Q: The target is a bacterial protein-L-isoaspartate O-methyltransferase.

Target sequence: MVDEQLARRDITDASVLAAMRSVPRHEFVPGAALDEAYDDRPLPIGHGATISQPYIVALMTQALAVTPRDRVLEIGTGSGYGAAILAELAAEVVTVERVTPLARAAAERLAHLDHVRVVAGDGADPGTVGGLFDAISVTAATPELPTALLEHLAPGGRLVAPVGSDVADLVRVTRSSTGDARETLTKVRFVPLRRGVTD

Starting minibinder sequence: RRRLRLSSKERRFISRLARQLVKQAQEASPRNYRRLREEALREIDRFVEREGSSEEYKRMAKRRIVQIYELFVQ

A: All the structures and binding effects discussed here are predicted by computer, not measured in a laboratory.

Q: What does the binder mutation p.Leu71Tyr do?

A: Leu71, in the binder's third helix, rests against the target's Ala103, Arg104 and Ala120, with a backbone hydrogen bond to Arg104. The mutant ranks far worse, so the starting design remains the baseline. The model cannot place this mutant on the target reliably, which leaves no new contacts to interpret. Possibly the rigid ring is too large for the space leucine fills.

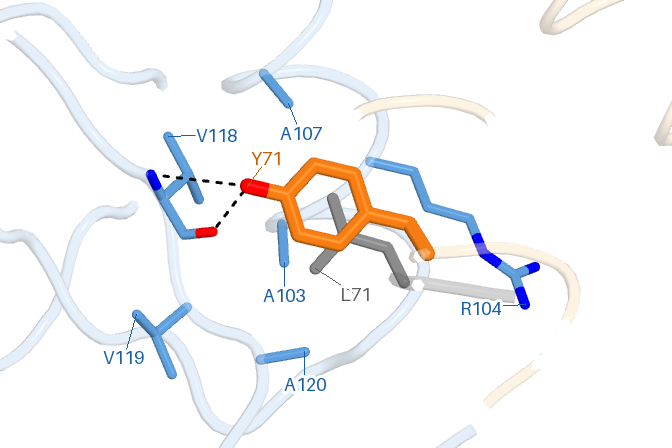
The site of p.Leu71Tyr, with the old side chain in gray, the new one in orange, and target residues including Ala103, Arg104 and Ala120 in blue. Each close-up shows one of several predicted models, with close polar atoms joined by dashes; a bond that most other predictions lack is treated as absent in the text.

Q: What about p.Arg19Ser, in the binder's first helix?

A: Arg19 lies against the target's Glu108. With serine, the design is less likely to bind, by the model, and arginine stays. Ser19 still touches Glu108 and even forms a hydrogen bond with it, but that may not make up for the surface a longer side chain covers.

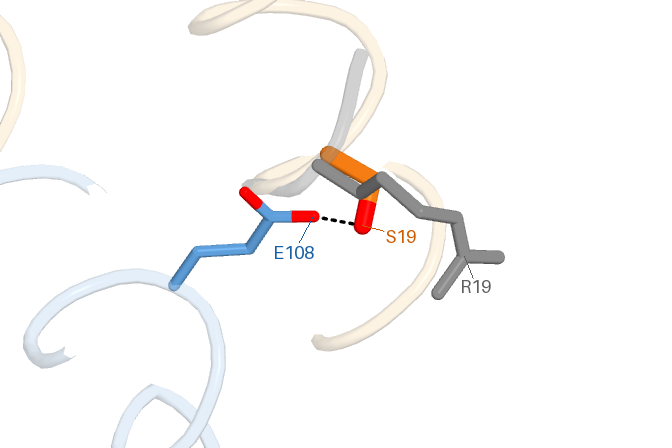
The mutation p.Arg19Ser beside the target's Glu108.

Q: How does p.Ser15Leu fare, one turn earlier in that helix?

A: Ser15 only grazes the target's His112. This mutant ranks better and becomes the baseline. Leu15 settles against the target's Arg109 and His112, while the binder's Arg11 loses its hydrogen bond to His112. The added nonpolar contact probably outweighs that bond.

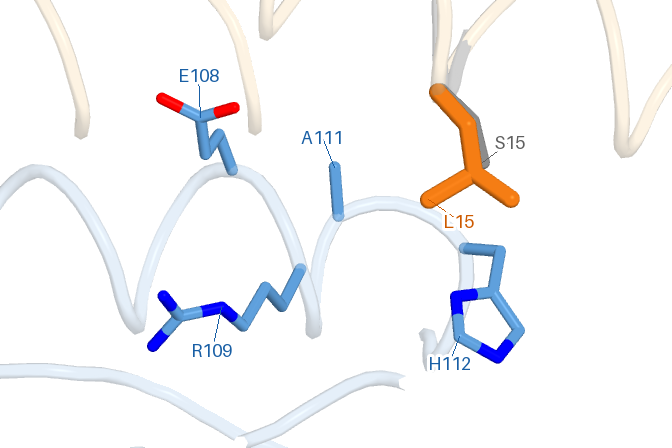
The mutation p.Ser15Leu with the target's Glu108, Arg109, Ala111 and His112.

Q: With Leu15 in place, what comes of p.Phe72Tyr?

A: Phe72, in the binder's third helix, leans on the target's Arg104. Tyrosine ranks worse and is dropped. Its ring meets the same arginine, so the contacts do not explain the loss. The extra hydroxyl may give up water without finding a partner.

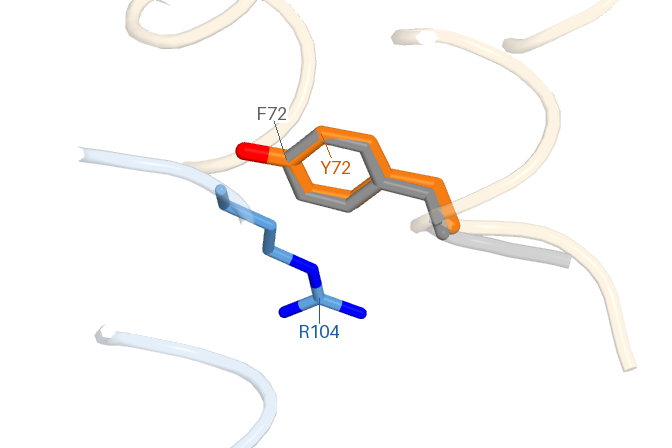
The mutation p.Phe72Tyr next to the target's Arg104.

Q: And p.Phe72Trp?

A: This replaces the same phenylalanine on the target's Arg104, and the model finds the mutant far less likely to bind. Trp72 keeps that contact, but the binder's Leu4 and Arg64 both let go of the target's Asp114, and Arg64 gains a hydrogen bond to the target's Leu110 backbone. The larger ring may shift how the whole binder sits. Phe72 stays.

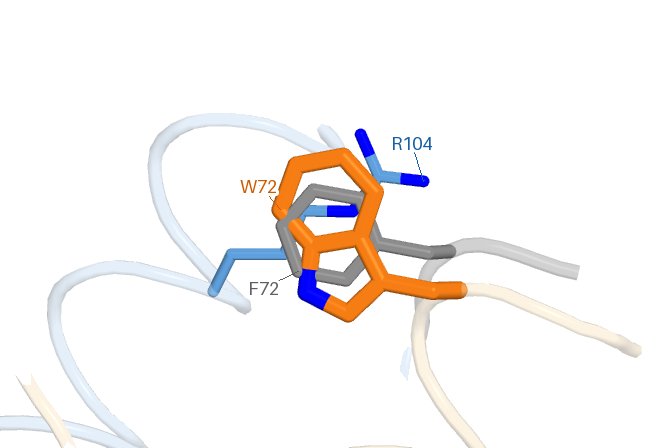
A close view of p.Phe72Trp and the target's Arg104.

Q: Back in the binder's first helix, what happens with p.Arg11Tyr?

A: In the baseline, Arg11 rests on the target's His112. The mutant ranks worse and is set aside. Tyr11 also touches His112, but the binder's Arg64 loses a hydrogen bond to the target's Val116 backbone. A stiff ring may adapt less readily here than flexible arginine.

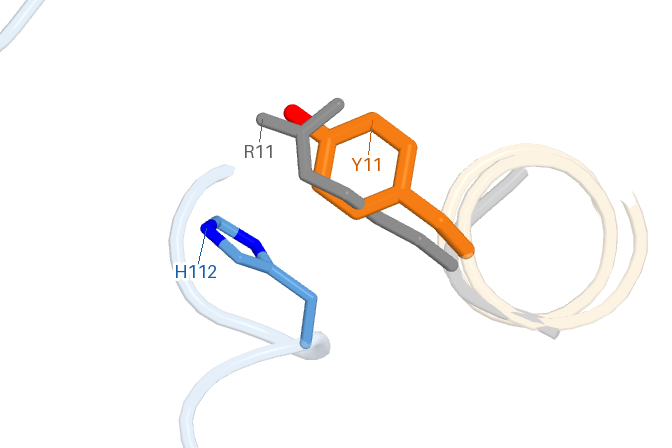
The mutation p.Arg11Tyr alongside the target's His112.

Q: What is the prediction for p.Gln67Trp?

A: Gln67, in the binder's third helix, just brushes the target's Arg117. The mutant ranks about the same, so the baseline stands. Trp67 makes fuller contact with Arg117, while the binder's Arg64 loses its hydrogen bond to the target's Ala111 backbone. The gain and loss may cancel.

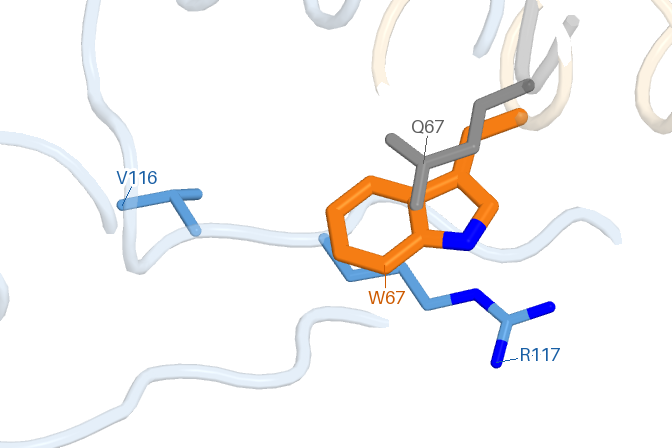
The mutation p.Gln67Trp with the target's Val116 and Arg117.

Q: How does p.Leu15Phe compare with the baseline?

A: The binder's Leu15 sits against the target's Arg109 and His112. Phenylalanine ranks far worse, and leucine is retained. The ring only skims the target's Glu108 and Arg109. The binder's Arg11 regains its hydrogen bond to His112, but its Leu4 leaves the target's Asp114. Serine seems too small for this spot, and phenylalanine too bulky or too flat.

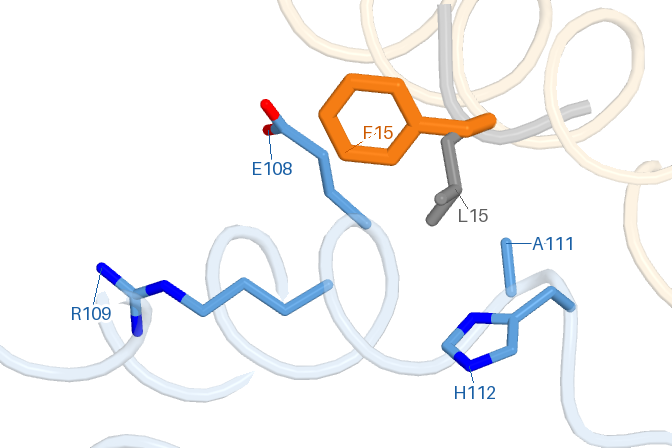
The site of p.Leu15Phe, showing the target's Glu108, Arg109, Ala111 and His112.

Q: What about p.Arg1Phe, at the binder's amino terminus?

A: Arg1 forms a hydrogen bond with the backbone of the target's Ala91. By the model, the mutant is about as likely to bind, and it is not carried forward. Phe1 lies against Ala91 instead, apparently trading a polar contact for a nonpolar one of similar worth.

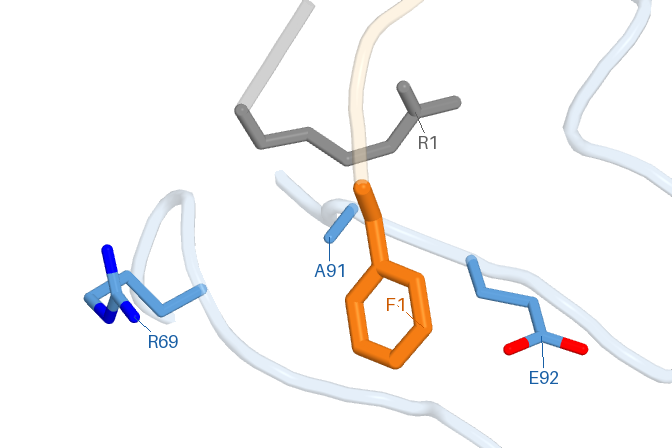
The mutation p.Arg1Phe, with the old binder overlaid on the new pose, near the target's Arg69, Ala91 and Glu92.

Q: What does p.Val22Lys do?

A: Val22, in the binder's first helix, touches the target's Glu108. The ranking gets worse, so valine stays. Lys22 reaches the target's Arg104 as well as Glu108 and makes a salt bridge with the latter, while the binder's Arg64 loses its hydrogen bond to the target's Asp114 backbone. The bridge may not repay the cost of partly burying a charge beside the positive Arg104.

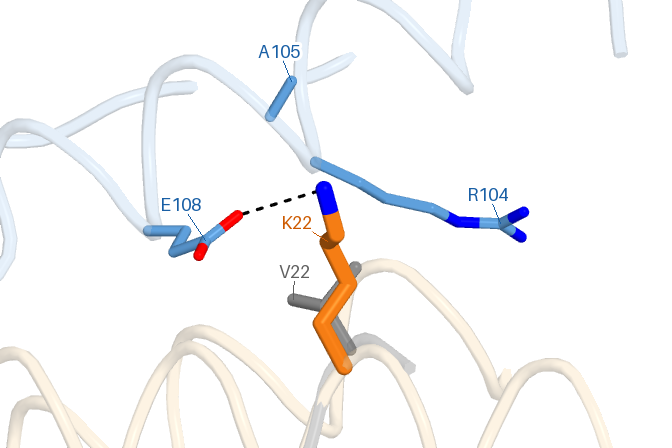
The mutation p.Val22Lys with the target's Arg104, Ala105 and Glu108.

Q: How does p.Arg19Tyr turn out?

A: In this baseline, the binder's Arg19 lies along the target's Glu108 and forms a salt bridge with it. The ranking hardly moves, and the baseline is unchanged. Tyr19 keeps the contact without the bridge, and the binder's Leu4 slips off the target's Asp114. Taken with the serine result, this suggests that reach matters more than charge here.

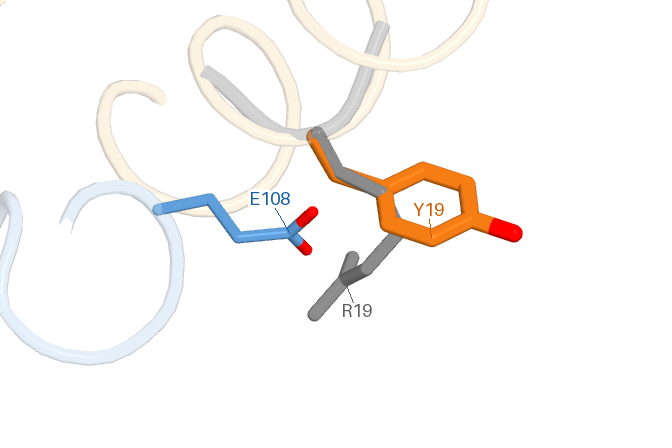
A close view of p.Arg19Tyr and the target's Glu108.

Q: And p.Arg1Met?

A: This again removes the binder arginine that bonds to the target's Ala91 backbone. The mutant ranks about level with the baseline and is not adopted. Met1 makes no lasting contact with the target, so this end of the chain probably contributes little.

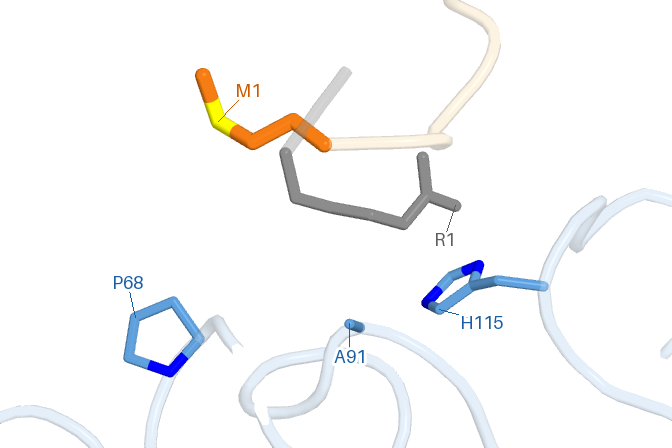
The mutation p.Arg1Met with the target's Pro68, Ala91 and His115.

Q: What follows from p.Leu21Phe?

A: Leu21, in the binder's first helix, has no consistent contact with the target. The mutant is more likely to bind, by the model, and becomes the baseline. Phe21 makes no consistent target contact either, but the binder's Ile68 now meets the target's Ala107. The effect is probably indirect, with the larger side chain adjusting how the binder's helices fit together.

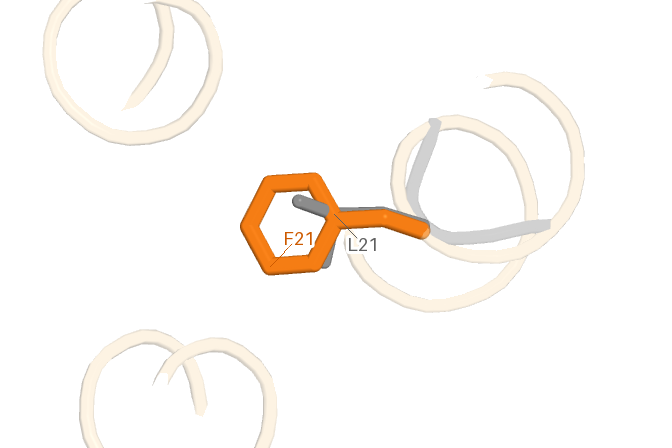
The site of p.Leu21Phe, with no target residue near enough to be shown.

Q: With Leu15 and Phe21 both present, what does p.Leu6Phe do?

A: Leu6, in the binder's opening loop, nestles against the target's His112. The mutant ranks worse, so leucine remains. Phe6 contacts the target's Asp114 instead, and the binder's Arg5 gains a salt bridge to that aspartate. These additions apparently fail to replace leucine's fit against His112.

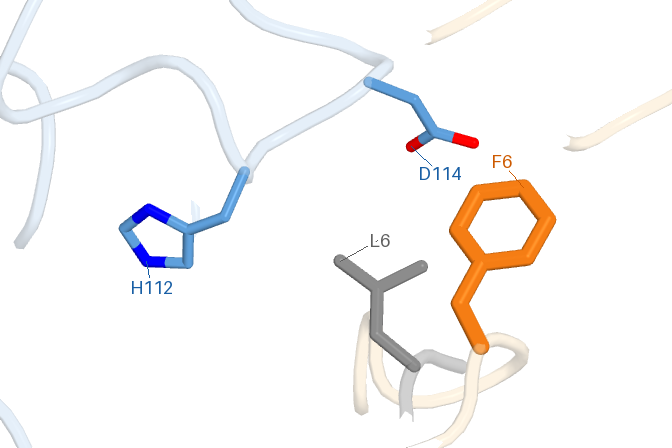
The mutation p.Leu6Phe with the target's His112 and Asp114.

Q: In the same loop, how about p.Arg3His?

A: The binder's Arg3 forms a salt bridge with the target's Glu88 and touches its His115. The predicted chance of binding is much the same, and arginine is kept. His3 holds on to His115, meets the target's Ala91 and forms a hydrogen bond with its Ala90 backbone. The two sets of contacts seem roughly interchangeable.

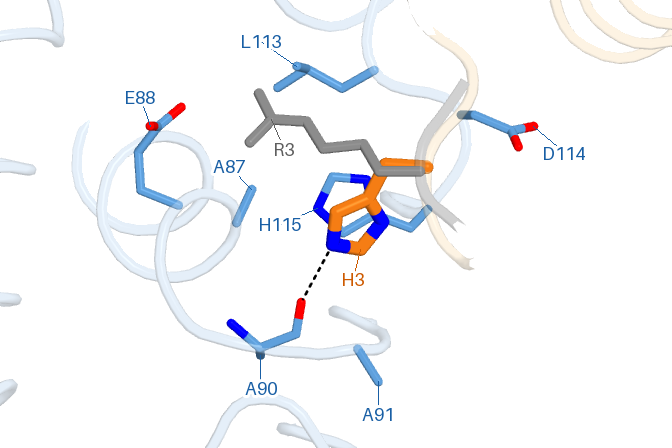
The mutation p.Arg3His among target residues including Glu88, Ala90, Ala91 and His115.

Q: What happens with p.Phe72Gln?

A: The binder's Phe72 still leans on the target's Arg104. Glutamine ranks worse and is rejected, although it keeps the contact and adds a hydrogen bond to Arg104. Together with tyrosine and tryptophan, this suggests a preference for a wholly nonpolar ring of modest size.

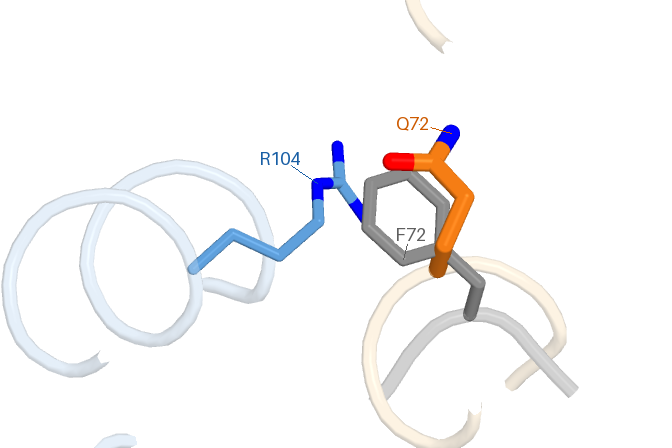
The mutation p.Phe72Gln beside the target's Arg104.

Q: Where does p.Arg19Lys rank?

A: The binder's Arg19 rests against the target's Glu108. The mutant ranks about even with the baseline, which stays as it is. Lys19 makes the same contact, consistent with the idea that several long side chains can serve here.

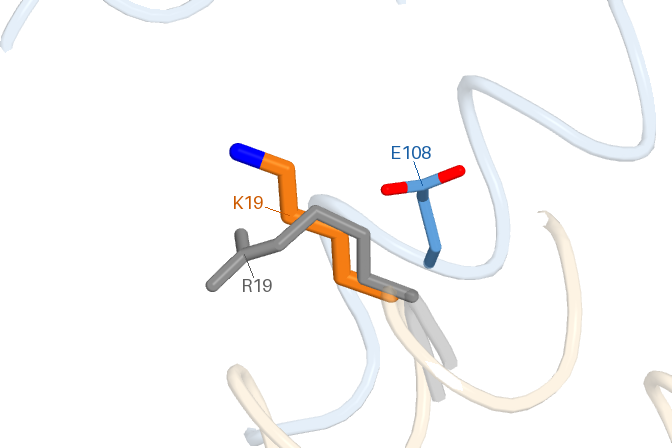
The mutation p.Arg19Lys next to the target's Glu108.

Q: And p.Arg64Lys, in the binder's third helix?

A: Arg64 touches the target's Ala111 and Asp114 and forms hydrogen bonds with the target backbone at Ala111, Leu113 and Asp114. The mutant ranks better and becomes the baseline. Lys64 still touches Ala111 and Asp114, but bonds to the target backbone at Leu113 and Val116. Its compact charged tip may fit among this loop's carbonyl oxygens more easily than arginine's broad, flat group.

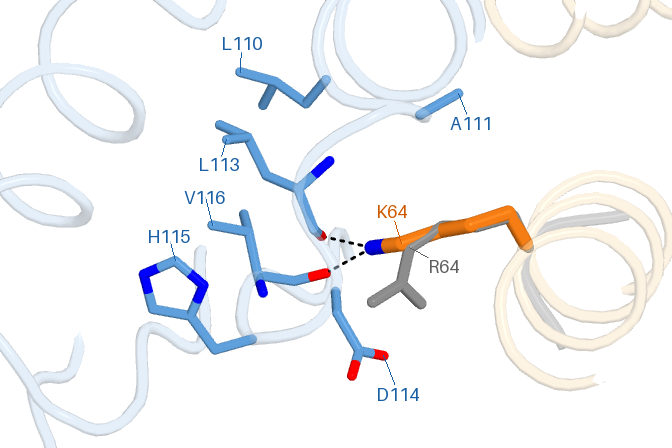
The mutation p.Arg64Lys with target residues including Ala111, Leu113, Asp114 and Val116.

Q: Which design ranks best overall?

A: The one carrying p.Ser15Leu, p.Leu21Phe and p.Arg64Lys. It ranks far better than the start, and its interface is predicted with confidence.

Final sequence: RRRLRLSSKERRFILRLARQFVKQAQEASPRNYRRLREEALREIDRFVEREGSSEEYKRMAKRKIVQIYELFVQ

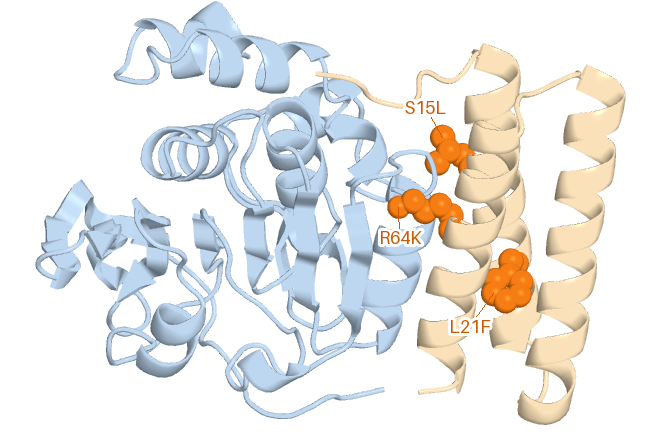
The whole final complex, with the target in pale blue, the binder in pale orange, and the side chains that differ from the start as orange spheres.

Q: What does this target want from a binder?

A: The predictions favor close packing along the target's helix from Ala103 to Leu110 and the loop that follows. Around the target's His112 they favor the binder's Leu6, Leu15 and Arg11 over the aromatic replacements tried. In the binder's third helix they favor lysine at 64 to engage the loop's backbone, leucine at 71 against the target's Ala103, Arg104, Val119 and Ala120, and phenylalanine at 72 on Arg104. Facing the target's Glu108, they prefer a long side chain at binder position 19 and valine over lysine at 22. Away from the target, they prefer phenylalanine to leucine at 21.

The binder's Ile14, Ala18, Met60, Arg63 and Ile68 also line the interface, though no mutant tests them, while positions 1, 3 and 67 tolerate the changes tried. The predictions argue against extra bulk at 6, 15, 71 and 72, and against giving up a well-fitting side chain for a new hydrogen bond or salt bridge.